How do you grip a protein surface made largely of small side chains? Our target is the quinol monooxygenase YgiN from Alphaproteobacteria, and the site is an alanine-rich helical stretch beside a strand, with hydrophobic patches interspersed among polar and charged groups. We approach it with an 84-residue helical minibinder. All structures and binding effects here are model predictions, and experiments might tell a different story.

Here is the target: MPLTVIATLRARKGLEQSLFDALKALLPPTRAEAGCVIYDMHRSIEEPGTFKFFEIWESRTHWDAHMQTAHLTAFAARQAELAESWELFVGEKVEAP

Here is the starting binder: SLEEEIELAREVLERVREKIGEDEHDAAEEAYEVMIQIIRENFTGENPEPVFTSAAQFFLTMLKAKLRSPANREAIEELIEEYQ

Folding the sequences together gives this model.
């Protein structure tokens, strides 16, 4: 069952560009992962320094593997320096006729 | 030291286990292994507290997203604030 993940990250004051660069660097290696269907980064118009990821993974197992990749764990090791907050939504797409 | 950061991470897991129901302890242990991976792969010895702090915040945020019980998620939210 495909998994929808929406991540929201808010940069610490003065680190908006640094967080942007670190997050943008995740796009190529994440999109190359097995089971990554969509991995799109979005920047808030209203709150500069707030970013959202819209992700679709083929399964929770694929998303679990993503959380163990070197590129994501390297970001995770430094995220507290860059982001003041980090949140996740995990769900399933609701289909409509 | 690396050993000290690993012990701090173990303490975080124990606090989580005290706060959430036993039915989701296996989810906490799965997320804990990611926290340990972050620490081991990025420990340099120069700034031990920054790696642990970032790894713990990542662990708690990921765990909250994996938990099915609203009460368990709320308990983790309280811990997230503590490890800011």
């Amino acid at each position: 069952m495909p998994l929808t993940v929406i991540a929201t990250l808010r940069a610490r004051k003065g680190l908006e560009q640094s967080l942007f660069d670190a997050l943008k660097a995740l796009l190529p290696p994440t999109r190359a992962e097995a089971g990554c269907v969509i991995y799109d980064m979005h920047r808030s118009i209203e709150e500069p320094g707030t970013f959202k990821f819209f992700e679709i993974w083929e399964s929770r197992t694929h998303w679990d593997a993503h959380m163990q990749t070197a590129h994501l764990t390297a970001f995770a090791a430094r995220q507290a320096e860059l982001a003041e907050s980090w949140e996740l939504f995990v769900g399933e797409k609701v289909e409509a006729p | 030291s690396l050993e000290e950061e690993i012990e701090l991470a173990r303490e975080v897991l124990e606090r989580v286990r005290e706060k959430i129901g036993e039915d989701e302890h296996d989810a906490a242990e799965e997320a804990y292994e990611v926290m340990i991976q972050i620490i081991r792969e990025n420990f340099t010895g120069e700034n031990p507290e920054p790696v642990f702090t970032s790894a713990a915040q990542f662990f708690l945020t990921m765990l909250k997203a994996k938990l099915r019980s609203p009460a368990n998620r709320e308990a983790i939210e309280e811990l997230i604030e503590e490890y800011q």

The binder presents its second and third helices to the site. Every swap is in the binder, and each variant is compared with the parent sequence, meaning the best design so far.

## Positions 38 and 54

We begin with I38L and S54F, and computed binding goes down sharply. In the parent, Ile38 on helix 2 rests against the target's Thr73, Ala76 and Ala77, while Ser54 on helix 3 hydrogen-bonds to the target backbone at Ala76, Ala77, Gln79 and Ala80. The variant has no reliable bound structure. Phenylalanine adds bulk and lacks a hydroxyl, a plausible problem, though the leucine may contribute.

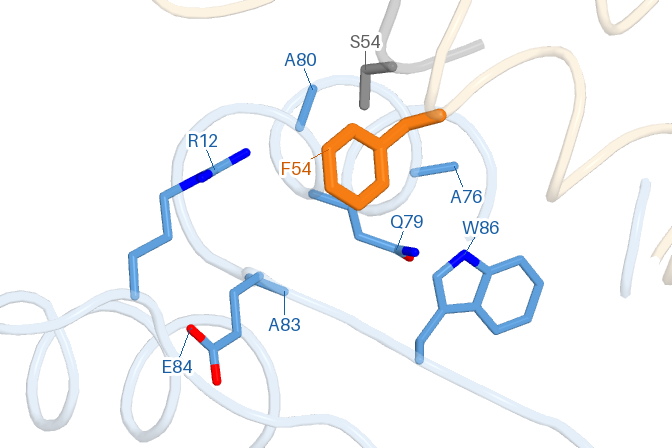
S54F near the target's Ala76, Gln79, Ala80 and Trp86, with the old side chain gray, the new one orange and target residues blue. Throughout, dashed lines are the polar contacts of just the one model drawn; the text goes by what most predictions agree on, which may be fewer bonds.

## Positions 42 and 65

N42A with A65E gives a predicted loss. Shortening Asn42 on helix 2 removes its contact with the target's Ala77. On helix 3, Glu65 keeps the alanine's contact with the target's Leu88 and reaches Val90 too, but a carboxylate may be poorly suited to those hydrocarbon neighbours.

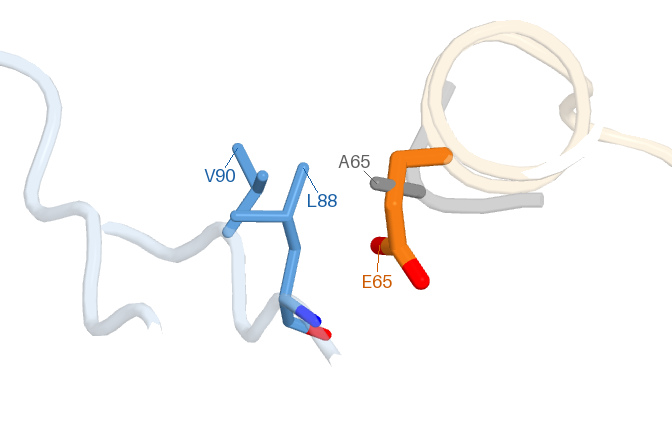
A65E beside the target's Leu88 and Val90.

## Neighbours on helix 2

Combine E41Y and N42I, and we expect a much weaker binder. Glu41 hydrogen-bonds to the target's Thr73 in the parent, and Asn42 leans on Ala77. Making both more hydrophobic may sacrifice a useful polar contact, but the complex is too uncertain to tell.

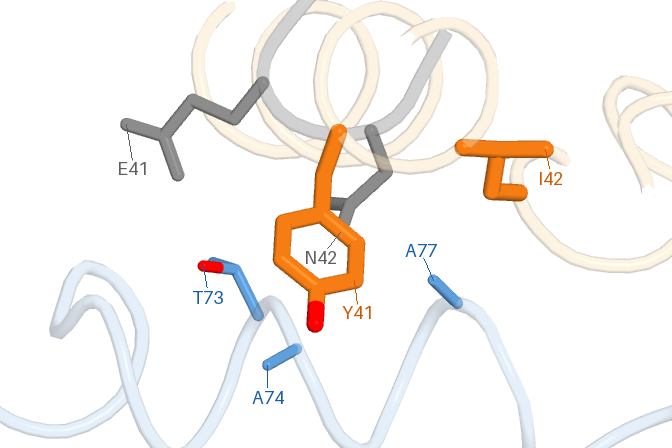
E41Y and N42I with the target's Thr73, Ala74 and Ala77.

## An alanine and two leucines

I38A, N42L and A65L bring a large predicted loss. Alanine trims the side chain that covers the target's Thr73, Ala76 and Ala77, while the leucines arrive opposite Ala77 and Leu88. No dependable arrangement emerges, so a gap at one position and crowding at another are only possibilities.

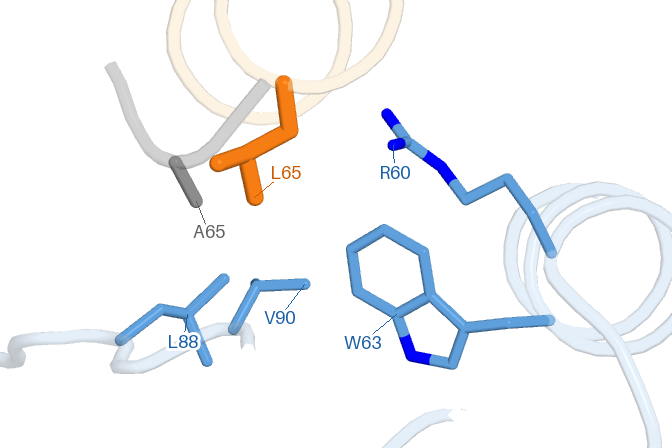
A65L among the target's Arg60, Trp63, Leu88 and Val90.

## Positions 34, 42 and 65

With V34I, N42W and A65M, computed binding goes down. Ile34 on helix 2 meets the target's Gln68, which valine only grazes. Trp42 extends from Ala77 to the target's Thr73 and Ala74. Met65 adds the target's Trp63 and Val90 to Leu88, and its backbone hydrogen-bonds to Arg60. Notice that all three touch more of the target, so these contacts do not explain the loss.

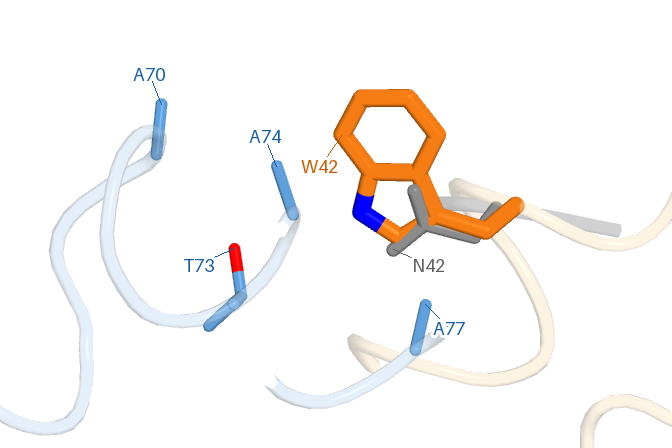
N42W with the target's Ala70, Thr73, Ala74 and Ala77.

## A glutamine and two arginines

Next come N42Q, M62R and K66R, for a predicted loss. Gln42 lets go of the target's Ala77. On helix 3, Arg62 keeps methionine's contact with the target's Met67 and adds a salt bridge to Asp64. Arg66, like the lysine, pairs with Asp64 while sitting near the target's positive Arg60. Perhaps extra charge beside a hydrophobic patch costs more than the new bridge repays.

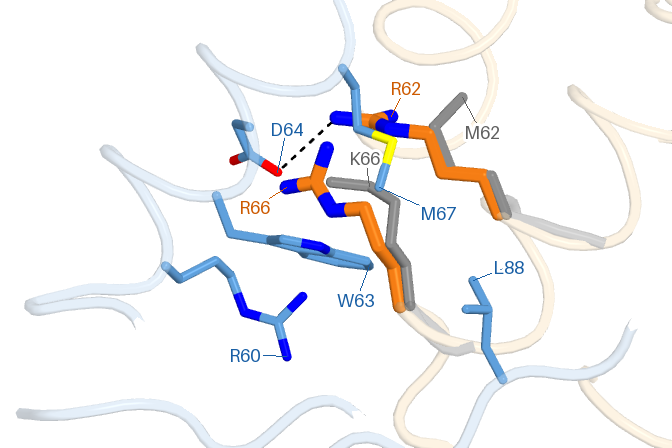
M62R and K66R near the target's Arg60, Asp64 and Met67.

## Positions 34, 62 and 66

V34T, M62W and K66R make computed binding go up. Where Met62 rests on the target's Met67, Trp62 spreads over Trp63, Asp64, Met67 and Gln68 and hydrogen-bonds to Asp64. An indole suits such mixed surroundings, offering a broad face and an NH donor. Thr34 makes only glancing contact, and Arg66 eases away from the target's Arg60 and Asp64. The backbone of binder Ala65 also gains a hydrogen bond to Arg60.

Tryptophan is the likeliest contributor, although we have not isolated it. All three swaps enter the parent sequence.

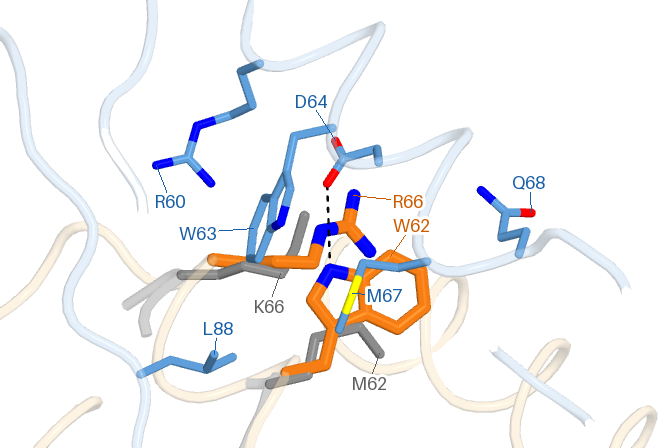
M62W and K66R with the target's Arg60, Trp63, Asp64, Met67 and Gln68.

## Positions 42, 54 and 62

The variant with N42L, S54W and W62Y is expected to be a far weaker binder. It replaces the asparagine against the target's Ala77, the serine bonded to the target backbone, and the indole bonded to Asp64. With no trustworthy complex to inspect, we can only suspect that tryptophan is too large for the serine's place.

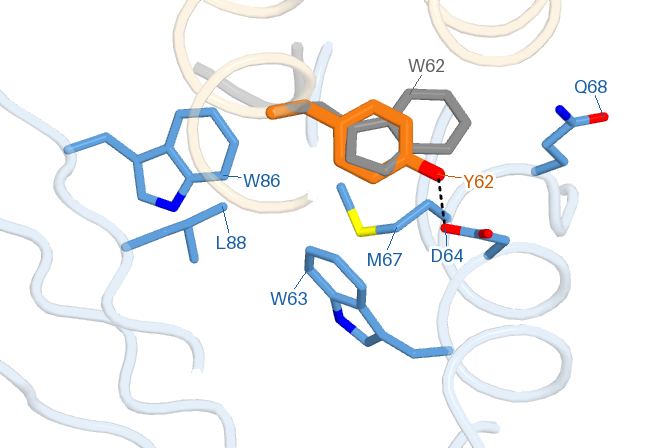
W62Y near the target's Trp63, Asp64, Met67 and Gln68.

## Branching on helix 3

For S54T with F58I, the predicted loss is large, and placement on the target becomes uncertain. Threonine keeps a hydroxyl but adds a methyl close to the target backbone. Isoleucine removes the ring that lies against the target's Met67, Ala76 and Trp86. Either could spoil the fit, and both residues favor helices less than those they replace.

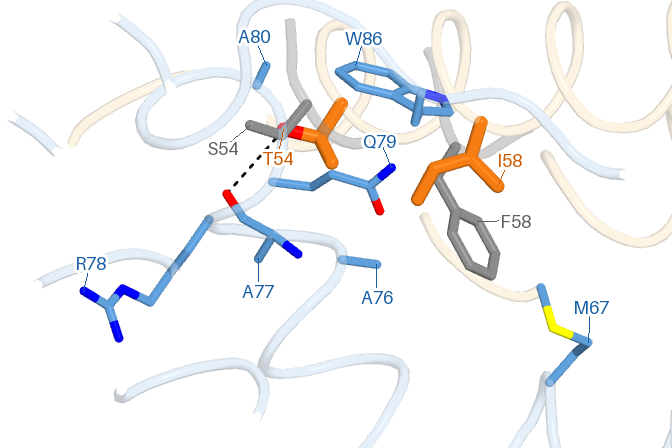
S54T and F58I with the target's Met67, Ala76, Gln79, Ala80 and Trp86.

## Positions 38 and 55

Computed binding drops steeply with I38M and A55L. Met38 holds the target's Thr73 but gives up Ala77. On helix 3, Leu55 presses on Ala76 and Ala77, where alanine only brushes Ala76. Farther along, Trp62 loses its hydrogen bond to the target's Asp64 and its contact with Gln68, suggesting that added bulk at one end disturbs the other.

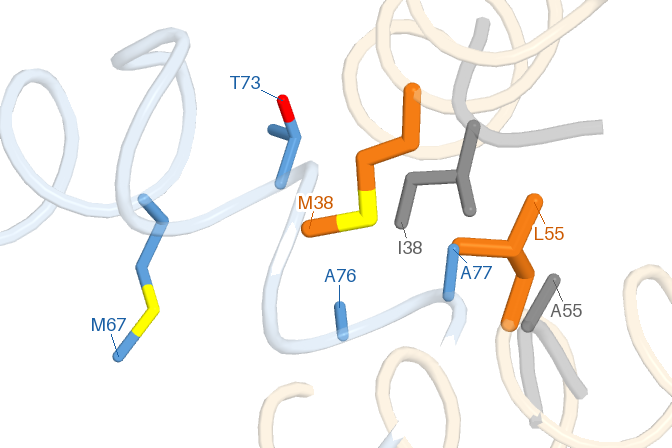
I38M and A55L with the target's Met67, Thr73, Ala76 and Ala77.

## Positions 32, 48 and 62

Y32F, P48D and W62T should give a much weaker binder, according to the prediction. The variant finds no convincing placement. In the parent, Tyr32 has no lasting target contact and Pro48 just skims the target's Glu81. That points toward position 62, since threonine cannot cover the surface that tryptophan does.

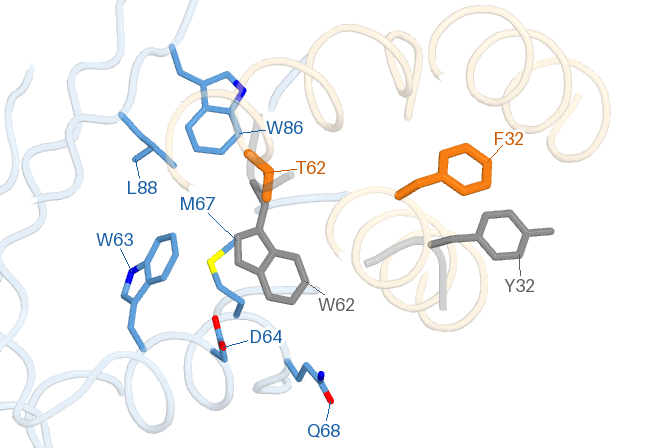
W62T and Y32F, shown with the target's Trp63, Asp64, Met67 and Gln68.

## Neighbours on helix 3

T53V and S54K produce a large predicted loss. Val53 drops a faint contact with the target's Ala80. Lys54 touches Ala77 and Ala80 and forms a salt bridge with the target's Glu81, but serine's backbone hydrogen bonds disappear, as does the bond from Trp62 to the target's Asp64. The ion pair appears to be poor compensation.

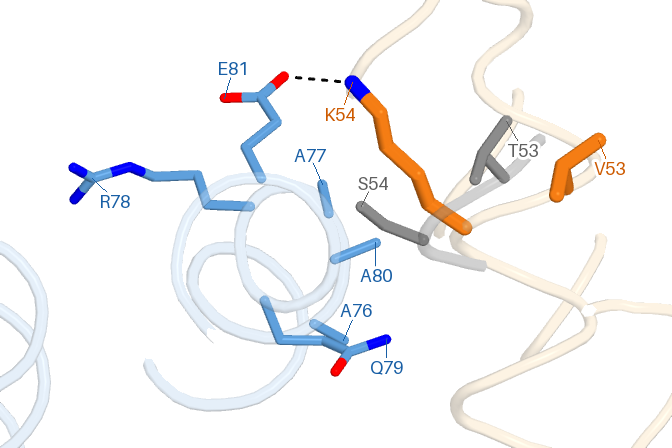
S54K and T53V with the target's Ala77, Gln79, Ala80 and Glu81.

## Positions 48 and 81

Now take P48A and E81K, which give a predicted gain. Neither new residue makes steady contact with the target: Ala48 on helix 3 loses proline's passing touch, and position 81 on helix 4 has none before or after. Yet the binder shifts. Its Ala31 and Thr34 settle against the target's Gln68, with Thr34 forming a hydrogen bond, while Ile38 and Asn42 leave Ala77.

The effect is presumably indirect, perhaps through helix geometry or overall charge. Both swaps join the parent sequence.

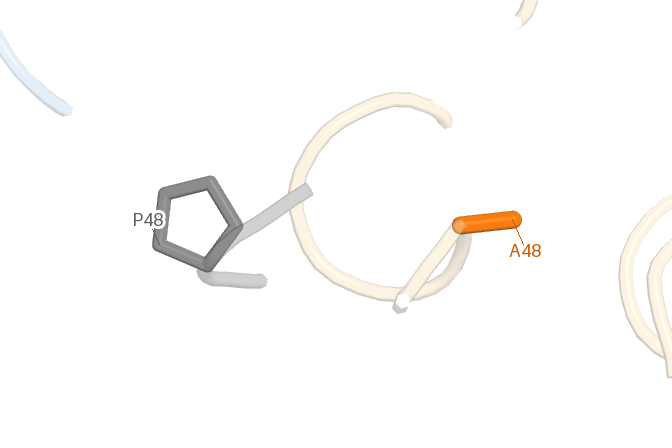
P48A, with the old binder laid onto the new pose and no target residue close enough to draw.

## Positions 50 and 74

P50D plus E74R sends computed binding down. Like the proline, Asp50 on helix 3 only brushes the target's Ala77, and position 74 on helix 4 stays out of contact. Elsewhere, Ile38 and Asn42 return to Ala77, and Thr34 loses its hydrogen bond to the target's Gln68. Local contacts offer no explanation for that change.

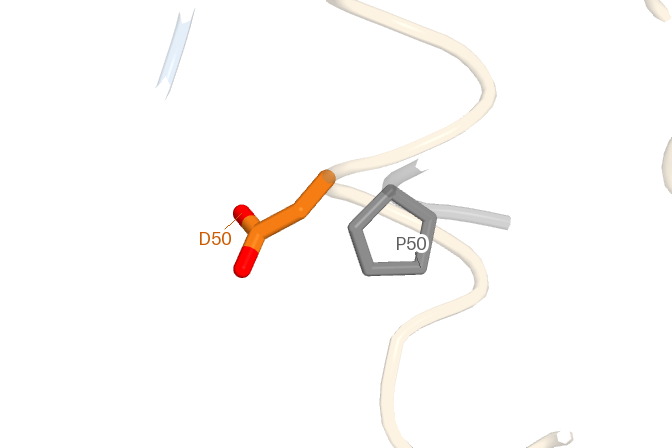
P50D, with no target residue close enough to draw.

## Positions 10, 47 and 57

With R10E, N47K and Q57V, we expect a weaker binder. Positions 10, on helix 1, and 47, in a loop, remain off the interface. Gln57 lightly touches the target's Gln79 and Ala80, and valine retains only Gln79. The binder shifts, releasing the target's Gln68 and bringing its own Glu49 near the target's Glu81, where repulsion may contribute.

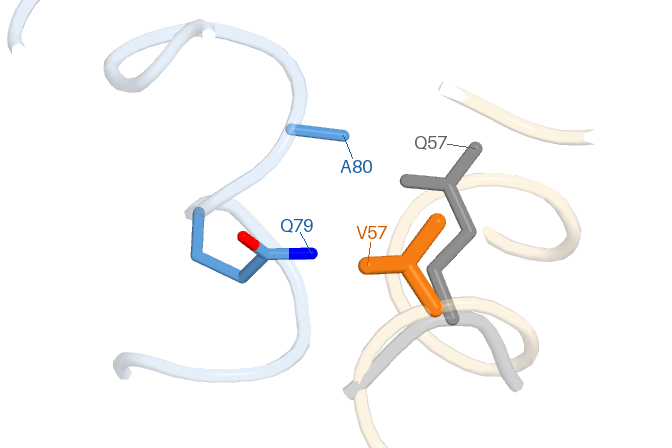
Q57V beside the target's Gln79 and Ala80.

## Positions 42 and 50

Pairing N42G with P50D causes a large predicted loss. Gly42 grazes the target's Ala77, where Asn42 has no steady contact, and position 50 moves from Ala77 toward the target's Ala80 and acidic Glu81. Ala31 and Thr34 again leave the target's Gln68. Glycine may loosen helix 2, and the neighbouring negative charges may add a penalty.

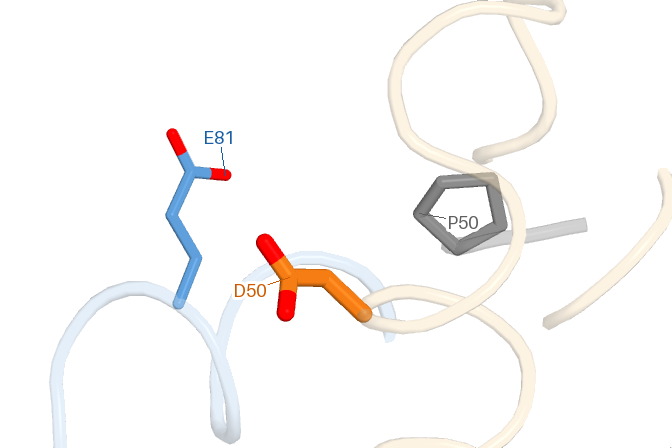
P50D near the target's Glu81.

## Positions 42 and 53

Computed binding falls a long way with N42G and T53R. Neither original residue holds the target steadily, and their replacements merely skim Ala77 and Ala80, respectively. The binder moves, gaining Ile38 contacts with the target's Ala76 and Ala77 but losing those of Ala31 and Thr34 with Gln68. Glycine is again a suspect, though never tested alone.

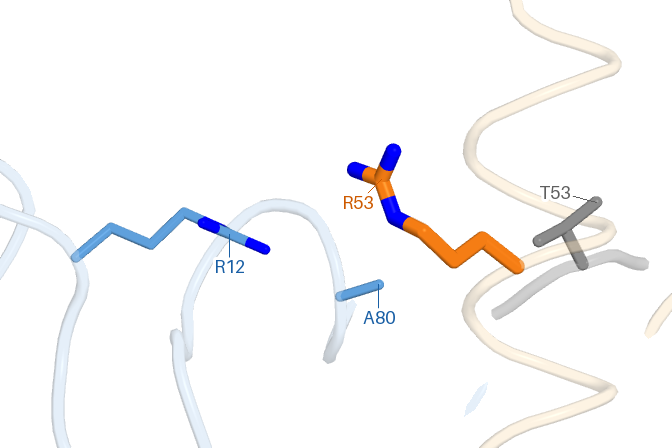
T53R with the target's Arg12 and Ala80.

## Positions 27 and 62

A27G with W62R brings a large predicted loss. Gly27 on helix 2 gives up a slight contact with the target's Asp64. Trp62 in this parent covers the target's Trp63, Asp64, Met67 and Leu88, whereas arginine keeps only Met67. The binder's Thr34 also releases Gln68. The smaller covered surface is a reasonable explanation, possibly compounded by glycine in a helix.

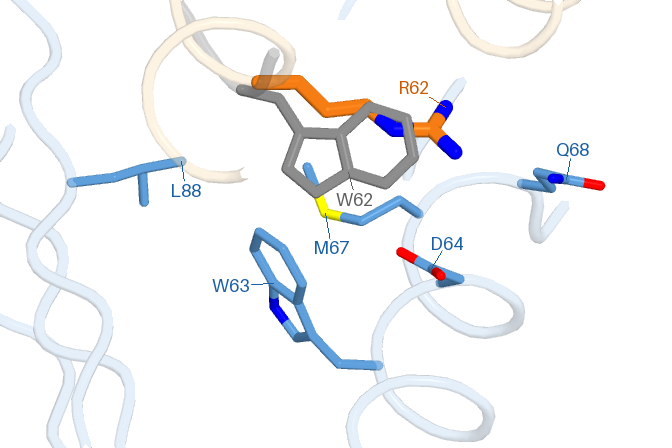
W62R among the target's Trp63, Asp64, Met67 and Leu88.

## What the target asks for

The best design carries V34T, P48A, M62W, K66R and E81K. It is expected to be a much stronger binder than the start, and its interface is modelled with confidence.

Its sequence is: SLEEEIELAREVLERVREKIGEDEHDAAEEAYETMIQIIRENFTGENAEPVFTSAAQFFLTWLKARLRSPANREAIEELIKEYQ

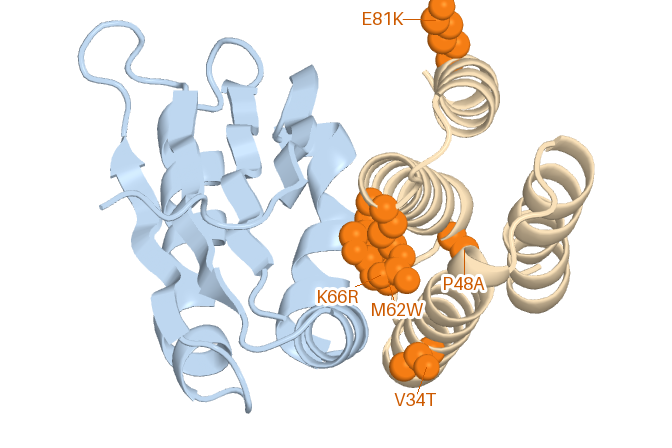
The final complex, with the target pale blue, the binder pale orange and side chains that differ from the start as orange spheres.

Remember that swaps always came in groups, so our lessons about single positions are inferences. On helix 3, the predictions favor a small serine at 54, hydrogen-bonding to the target backbone from Ala76 to Ala80. They favor Phe58 against the target's Met67, Leu72, Phe75, Ala76 and Trp86, and a broad tryptophan at 62 across Trp63, Asp64, Met67 and Leu88. The binder's Thr61 rests on Trp86, a small Ala65 meets Leu88, and Arg66 pairs with Asp64, despite the target's nearby Arg60.

On helix 2, the favored arrangement puts Ala31 and a hydrogen-bonding Thr34 against the target's Gln68. The hydrophobic Ile38 and Ile39, with Val51 from helix 3, cover the target's Ala70, Thr73 and Ala77.

The predictions argue against enlarging positions 54, 55 or 65, replacing the rings at 58 and 62, disturbing Ile38, or putting glycine into helix 2. They favor a close fit along both helices over an extra contact or salt bridge at any one spot.